Interviewer: What chemical problem does this site on FlgN from Proteinivorax pose?

Designer: Its helices mix hydrophobic side chains with charged ones, especially glutamates, so a binder must cover greasy surface without stranding charges away from water. All structures and outcomes here are computed predictions, with no binding measured.

Interviewer: The target sequence is: MRKSSILDELSELEDKRLKLYKKMLEISHRQLEYVDSGQFKHFYQSIEQKGEIIGEIEKNNKQWKKVCAAGKVNSFADISQVLNKEENNSWLERAQEIVMAIKEIEHLQVNIEELFVKEHKQYLDGVGKAYFGREVLKGYKRGMAVPVKPSPRFVDEDS

The starting two-helix minibinder is: MDEEEEAEYKSLRKTLKKAKEAVEKALKEIEEDDDDDDEDKEEELIPAIVLFLRAVRNVLRLQLKVLIMQPNN

Computed backbone of the complex, before any changes:
């Protein structure tokens, strides 16, 4: 078993993971802008993009576990022991960037949700349930006008 | 991640999938037809979006645990 090949694979997975969270952070910033400016069609489309990125992160996590099993990596200490000081610092910096991005996305999620709920309270009054389904939505008030211009070529290419 | 957290993660994944499907369905119906009777479509979409947003927060919390393999303690 070659340790350097395992470490290269884990490093590539970490780089990909960082890019995915940065992309999610960008989408989250746009979502707040869309909700704040009433561009709800764009906001709805961004939901699909975010779900796709979450799926890619989950694929990354599965591959991470496979590579760790193949390399008998059970902890960060197993990685840290074979890296020099500069490599350890670089690895930790990327991990810290990922953690910071996640925390920032979480803060944005709170703000997005609060503003979205505030803007759509009439559709949510009387629902009383924490899940969705047709039976809870029938007969409610007219919706607000949404911008009609759909995102041009949206969708697809997931997975 | 222990077994309870794994089950929570799977449940959140189902919630995200359902919310994503509801968004896709509603967007498709809005683009397809009808002049401007979009009230039913938004009534269906808005709770799904709220559920999605809340599920994302919880997924991020669990993903953070996965990313921290074994820091010092």
């Amino acid at each position: 078993m070659r340790k350097s090949s395992i470490l290269d694979e884990l490093s590539e997975l970490e780089d990909k993971r960082l890019k995915l969270y940065k992309k999610m952070l960008e989408i989250s910033h746009r979502q707040l802008e869309y909700v704040d400016s009433g561009q709800f069609k764009h906001f709805y489309q961004s939901i699909e993009q975010k779900g796709e990125i979450i799926g890619e992160i989950e694929k990354n996590n599965k591959q991470w576990k496979k590579v760790c099993a193949a390399g008998k990596v059970n902890s960060f200490a197993d990685i840290s022991q074979v890296l020099n000081k500069e490599e350890n610092n670089s690895w930790l910096e990327r991990a810290q960037e990922i953690v910071m991005a996640i925390k920032e996305i979480e803060h944005l999620q709170v703000n997005i949700e609060e503003l979205f709920v505030k803007e759509h309270k009439q559709y949510l009054d009387g629902v009383g349930k924490a899940y969705f389904g047709r039976e809870v939505l029938k007969g409610y008030k007219r919706g607000m006008a949404v911008p009609v211009k759909p995102s041009p070529r949206f969708v697809d290419e997931d997975s | 991640m222990d077994e309870e957290e794994e089950a929570e993660y799977k449940s959140l994944r189902k919630t995200l999938k359902k919310a994503k499907e509801a968004v896709e369905k509603a967007l498709k119906e809005i683009e397809e037809d009808d002049d401007d009777d979009d009230e039913d479509k938004e009534e269906e979409l808005i709770p799904a979006i709220v559920l999605f947003l809340r599920a994302v927060r919880n997924v991020l919390r669990l993903q953070l645990k996965v990313l921290i393999m074994q820091p010092n303690n």

What comes of E to F at positions 42 and 43, with I to Y at position 46?

Designer: The rank is about level, so the starting design stays. Binder F42 gives up a hydrogen bond to target Y123 and meets target F40 and Y44, while binder F43 and Y46 lie against target F116 and H120. The extra aromatic surface brings no evident advantage.

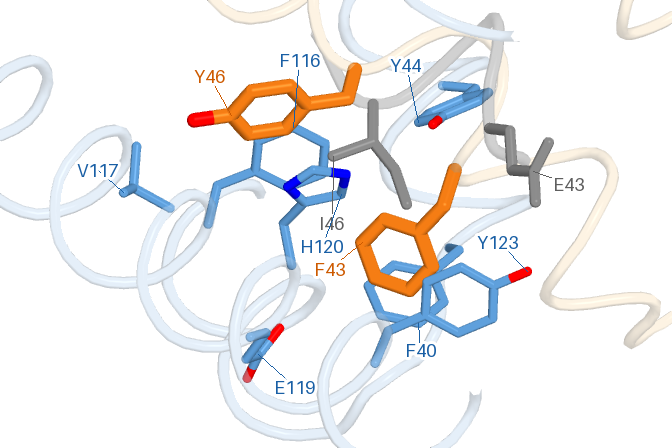
Mutations at binder positions 43 and 46 (old side chains gray, new orange), with target F40, F116 and Y123 in blue. Throughout, dashed lines are the polar contacts of just the one model drawn; the text goes by what most predictions agree on, which may be fewer bonds.

Interviewer: And R to Y at position 13?

Designer: Predicted affinity is higher, making this the running best. The arginine forms a salt bridge with target E58; the tyrosine rests on both E58 and I54 as the binder shifts. Covering that hydrophobic patch may be worth more than an exposed charge pair.

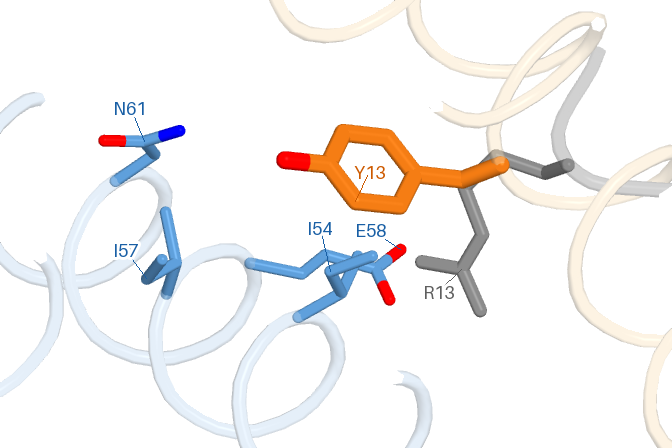
R to Y at binder position 13, with target I54 and E58.

Interviewer: Y to F at position 9, with L to A at position 67?

Designer: This design ranks higher, and both mutations carry forward. Position 9 loses a faint contact with target N61, and the alanine, like the leucine, only grazes target V99 and I102. Such marginal contacts don't explain the gain.

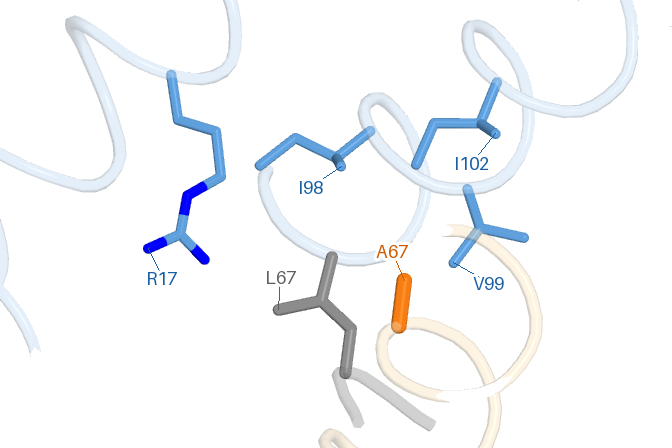
L to A at binder position 67, with target V99 and I102.

Interviewer: What about V to A at position 56, R to W at 61 and Q to E at 63?

Designer: They are predicted to destabilize the complex and are dropped. Position 56 loosens against target I54 and Q109, and 61 loses its salt bridge to target E106. A new bridge from binder E63 to target R17 apparently cannot compensate.

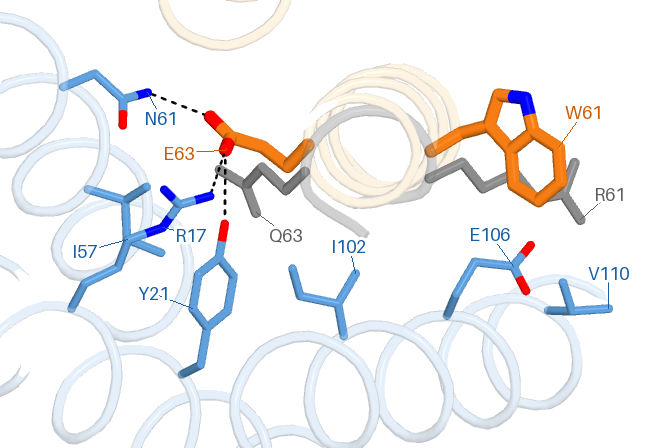
Mutations at binder positions 61 and 63, with target R17, Y21 and E106.

Interviewer: L to E at position 16, L to I at 60 and P to K at 71?

Designer: The rank hardly moves, so none is kept. Position 16 still meets target I54, while 60 loses target M24 but keeps I105, E106 and Q109. The lysine reaches target A95, Q96 and V99, so gains and losses may cancel.

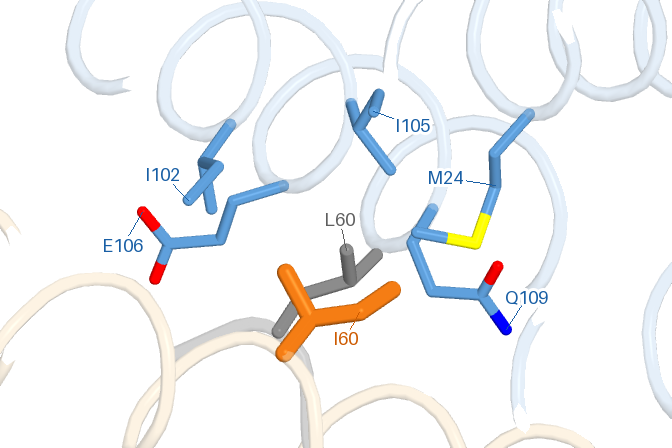
L to I at binder position 60, with target M24 and I105.

Interviewer: I to T at position 49, with A back to L at 67?

Designer: That is a large predicted loss. The isoleucine nestles among target F43, Y44, I47 and F116. The mutant docks differently, with the threonine near target V136 and L137 and the leucine on target Y21 and M24. Weakening a hydrophobic anchor is a plausible cause, though neither mutation is isolated.

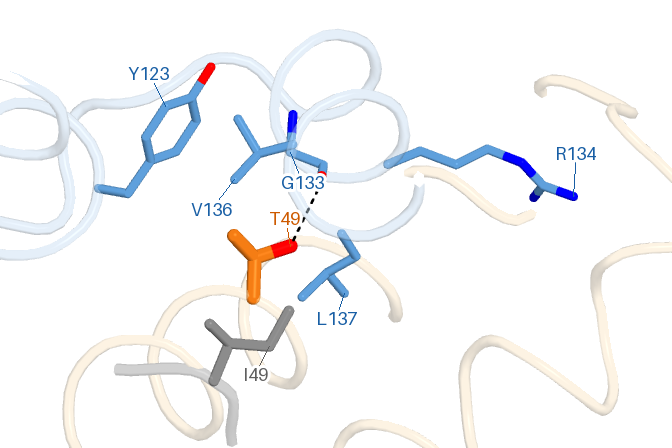
I to T at binder position 49, the old binder overlaid on the new pose, with target G133, V136 and L137.

Interviewer: R to N at position 54, and I to V at 68?

Designer: Predicted affinity is lower. The salt bridge from 54 to target E113 disappears, and 68 now only skims target V99. Both shorter side chains seem to lack reach.

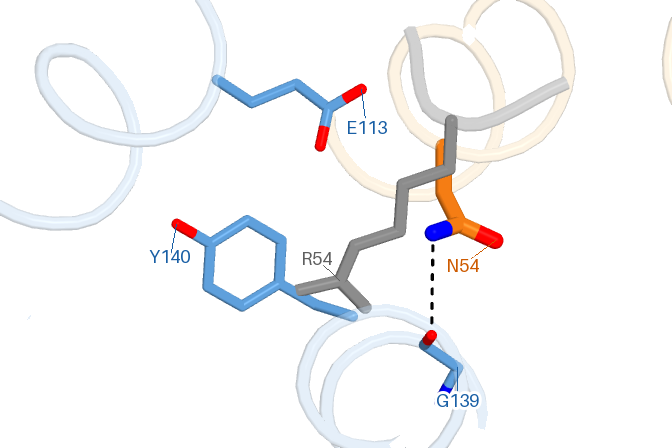
R to N at binder position 54, with target E113.

Interviewer: V to I at position 50, with L to A at 51?

Designer: It is roughly a tie, and the running best stands. Isoleucine covers target F116 and V117 as valine does, while neither residue at 51 makes lasting contact.

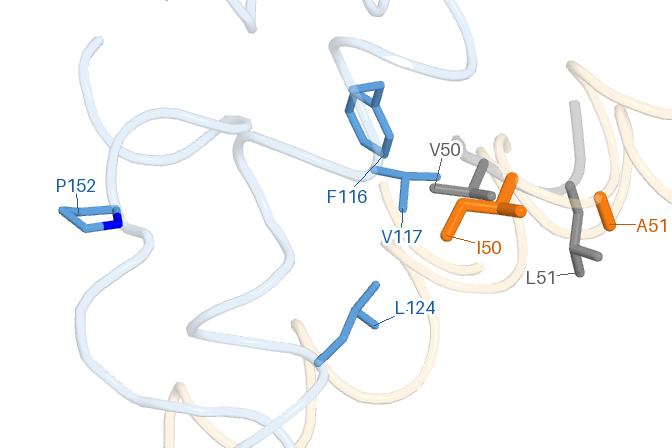
Mutations at binder positions 50 and 51, with target F116 and V117.

Interviewer: How about E to Y at position 6, E to R at 43 and Q to A at 63?

Designer: The design is superior by the score and becomes the running best. Position 6 trades a salt bridge with target K65 for packing against target N61 and K62. Position 43 stays peripheral, and 63 loses its hydrogen bond to target Y21. As the pose adjusts, binder E3 takes over target K65 and binder F9 meets target E58, suggesting a better-seated first helix.

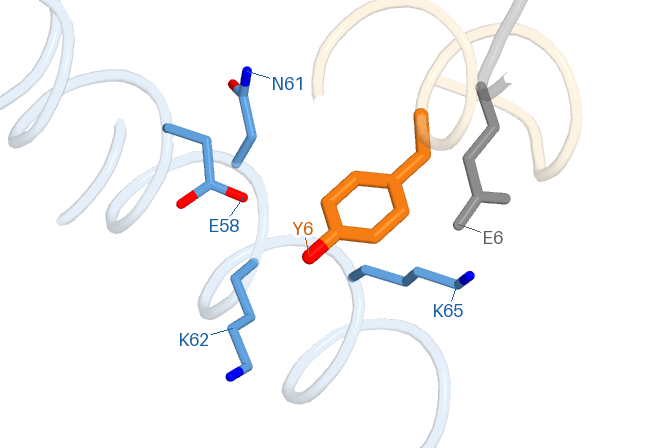
E to Y at binder position 6, with target N61, K62 and K65.

Interviewer: Y to L at position 6, and R to A at 57?

Designer: It ranks far lower. Position 6 moves from target N61 and K62 to K65, and alanine cannot replace the arginine's salt bridge to target E113. Either change could contribute.

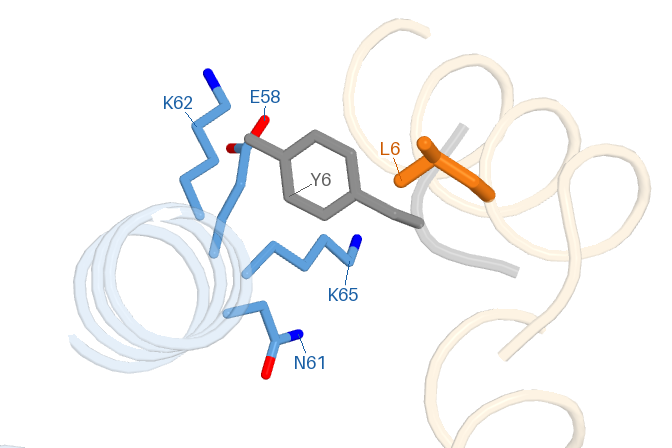
Y to L at binder position 6, with target N61, K62 and K65.

Interviewer: F to N at position 9, with L to R at 60?

Designer: Predicted affinity is much lower. Position 9 lets go of target E58. The arginine pairs with target E106 but forfeits the leucine's packing against target M24, I105 and Q109, probably a poor exchange in a partly hydrophobic spot.

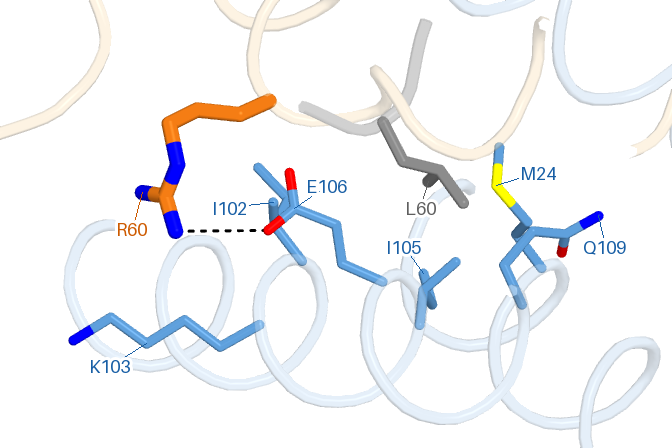
L to R at binder position 60, with target M24, I105 and E106.

Interviewer: V to E at position 50, and R to T at 57?

Designer: Together they are predicted to destabilize the complex greatly. The glutamate keeps the valine's neighbours, target F116 and V117, placing a charge against nonpolar surface. The threonine loses the bridge to target E113. Both look costly.

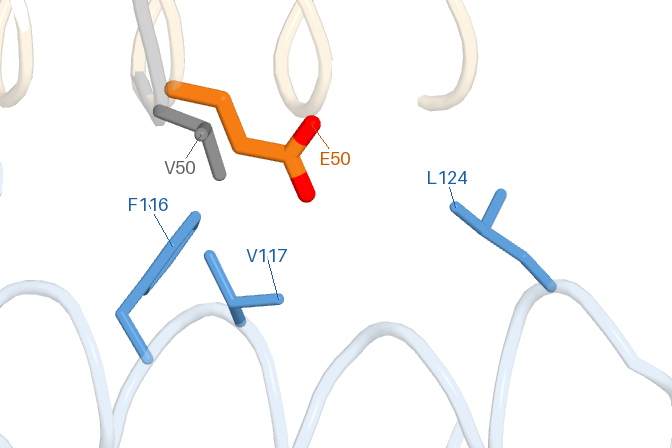
V to E at binder position 50, with target F116 and V117.

Interviewer: Y to K at position 6, P to I at 47 and A to K at 48?

Designer: Predicted affinity is essentially unchanged, so these are set aside. Position 6 loses its packing on target N61 and K62, 47 picks up target V127, and 48 stays clear. The tyrosine thus looks replaceable, hinting that the earlier loss with leucine at 6 owes more to removing binder R57.

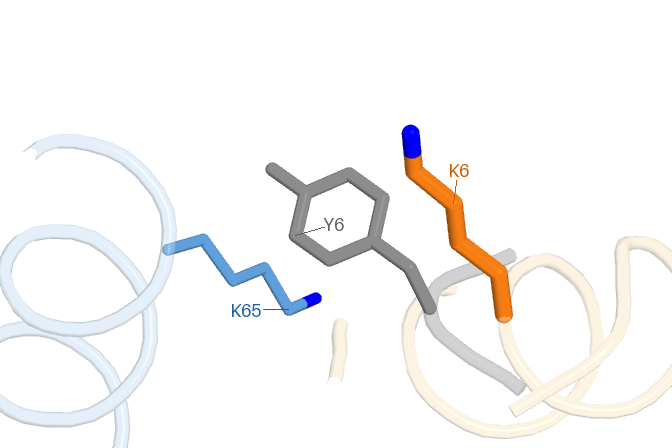
Y to K at binder position 6, the old binder overlaid on the new pose, with target K65.

Interviewer: E to K at position 39, with E to D at 44?

Designer: The design ranks about the same, and neither is adopted. Position 39 gives up only a glancing touch on target Y123, and 44 lies off the interface either way.

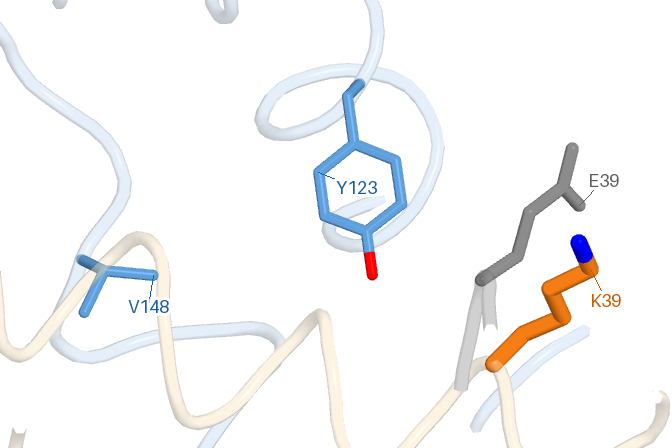
E to K at binder position 39, with target Y123.

Interviewer: L to N at position 51?

Designer: There is no clear predicted change, so leucine stays. Asparagine loses its contact with target F154, which apparently contributes little.

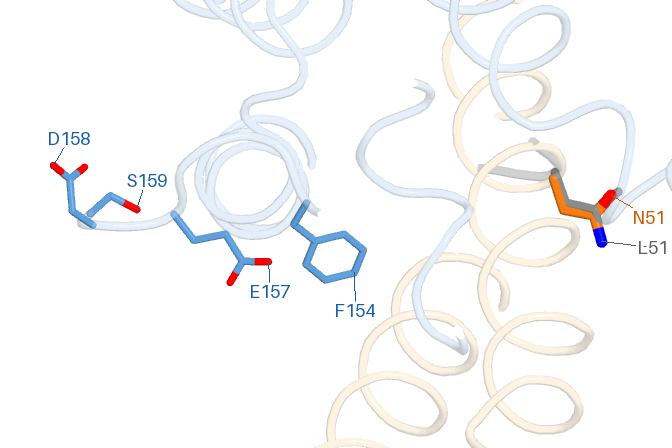
L to N at binder position 51, with target F154.

Interviewer: E to A at position 3, and L to M at 45?

Designer: That is inferior by the score. The salt bridge from position 3 to target K65 goes, as does binder M1's contact with target N61. Position 45 still leans on target Y44, so the contacts point tentatively to a loosened N-terminus.

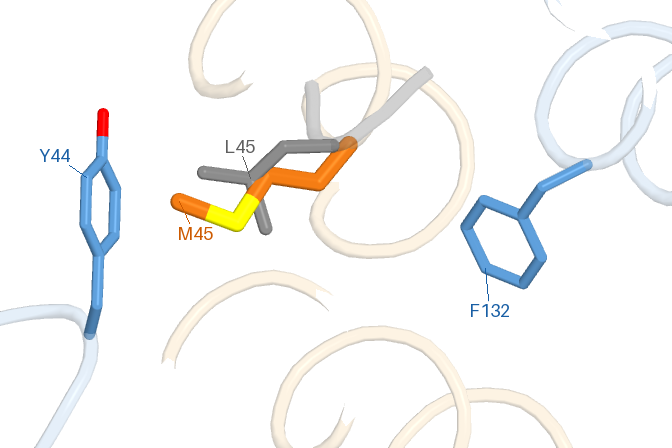
L to M at binder position 45, with target Y44.

Interviewer: E to K at position 24, with P to L at 71?

Designer: The pair is predicted to stabilize the complex and is kept. Lysine removes a negative charge beside target E48, though it hardly contacts that residue. Where proline merely brushes target F76, leucine settles against target A95, Q96 and V99. Less repulsion and added packing may both help.

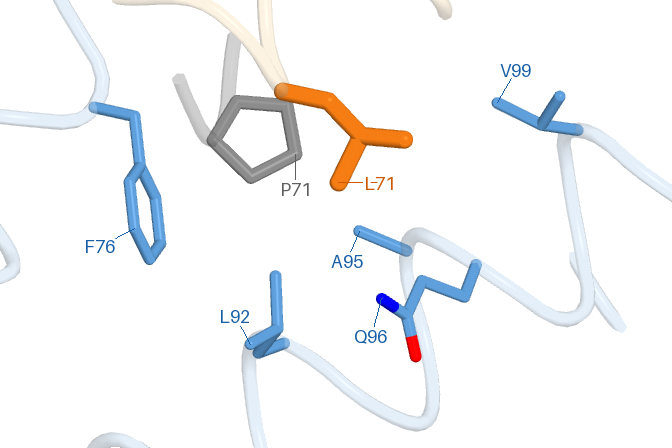
P to L at binder position 71, with target A95, Q96 and V99.

Interviewer: Which design is best overall?

Designer: That one, which ranks far higher than the start: MDEEEYAEFKSLYKTLKKAKEAVKKALKEIEEDDDDDDEDKERELIPAIVLFLRAVRNVLRLALKVAIMQLNN

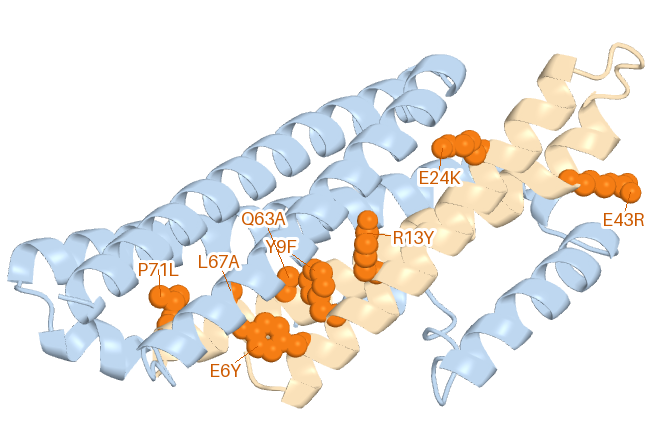
The final complex, target pale blue and binder pale orange, with side chains that differ from the start as orange spheres.

Interviewer: What does this target want from a binder?

Designer: Most mutations come in groups, so individual roles are inferred. The predictions favor a hydrophobic stripe along the binder's second helix: I46, I49, V50 and L53 around target F116, then V56, L60, I68 and L71 on target I54, I105 and V99. Beside it, they favor arginines at binder positions 54, 57 and 61, paired with target E113 and E106.

On the first helix, they favor tyrosine at 13 over target I54 and E58, an acid near target K65, and no acid facing target E48. They disfavor polar or charged replacements at binder positions 49, 50 and 60, and shortening the arginines that reach target E113.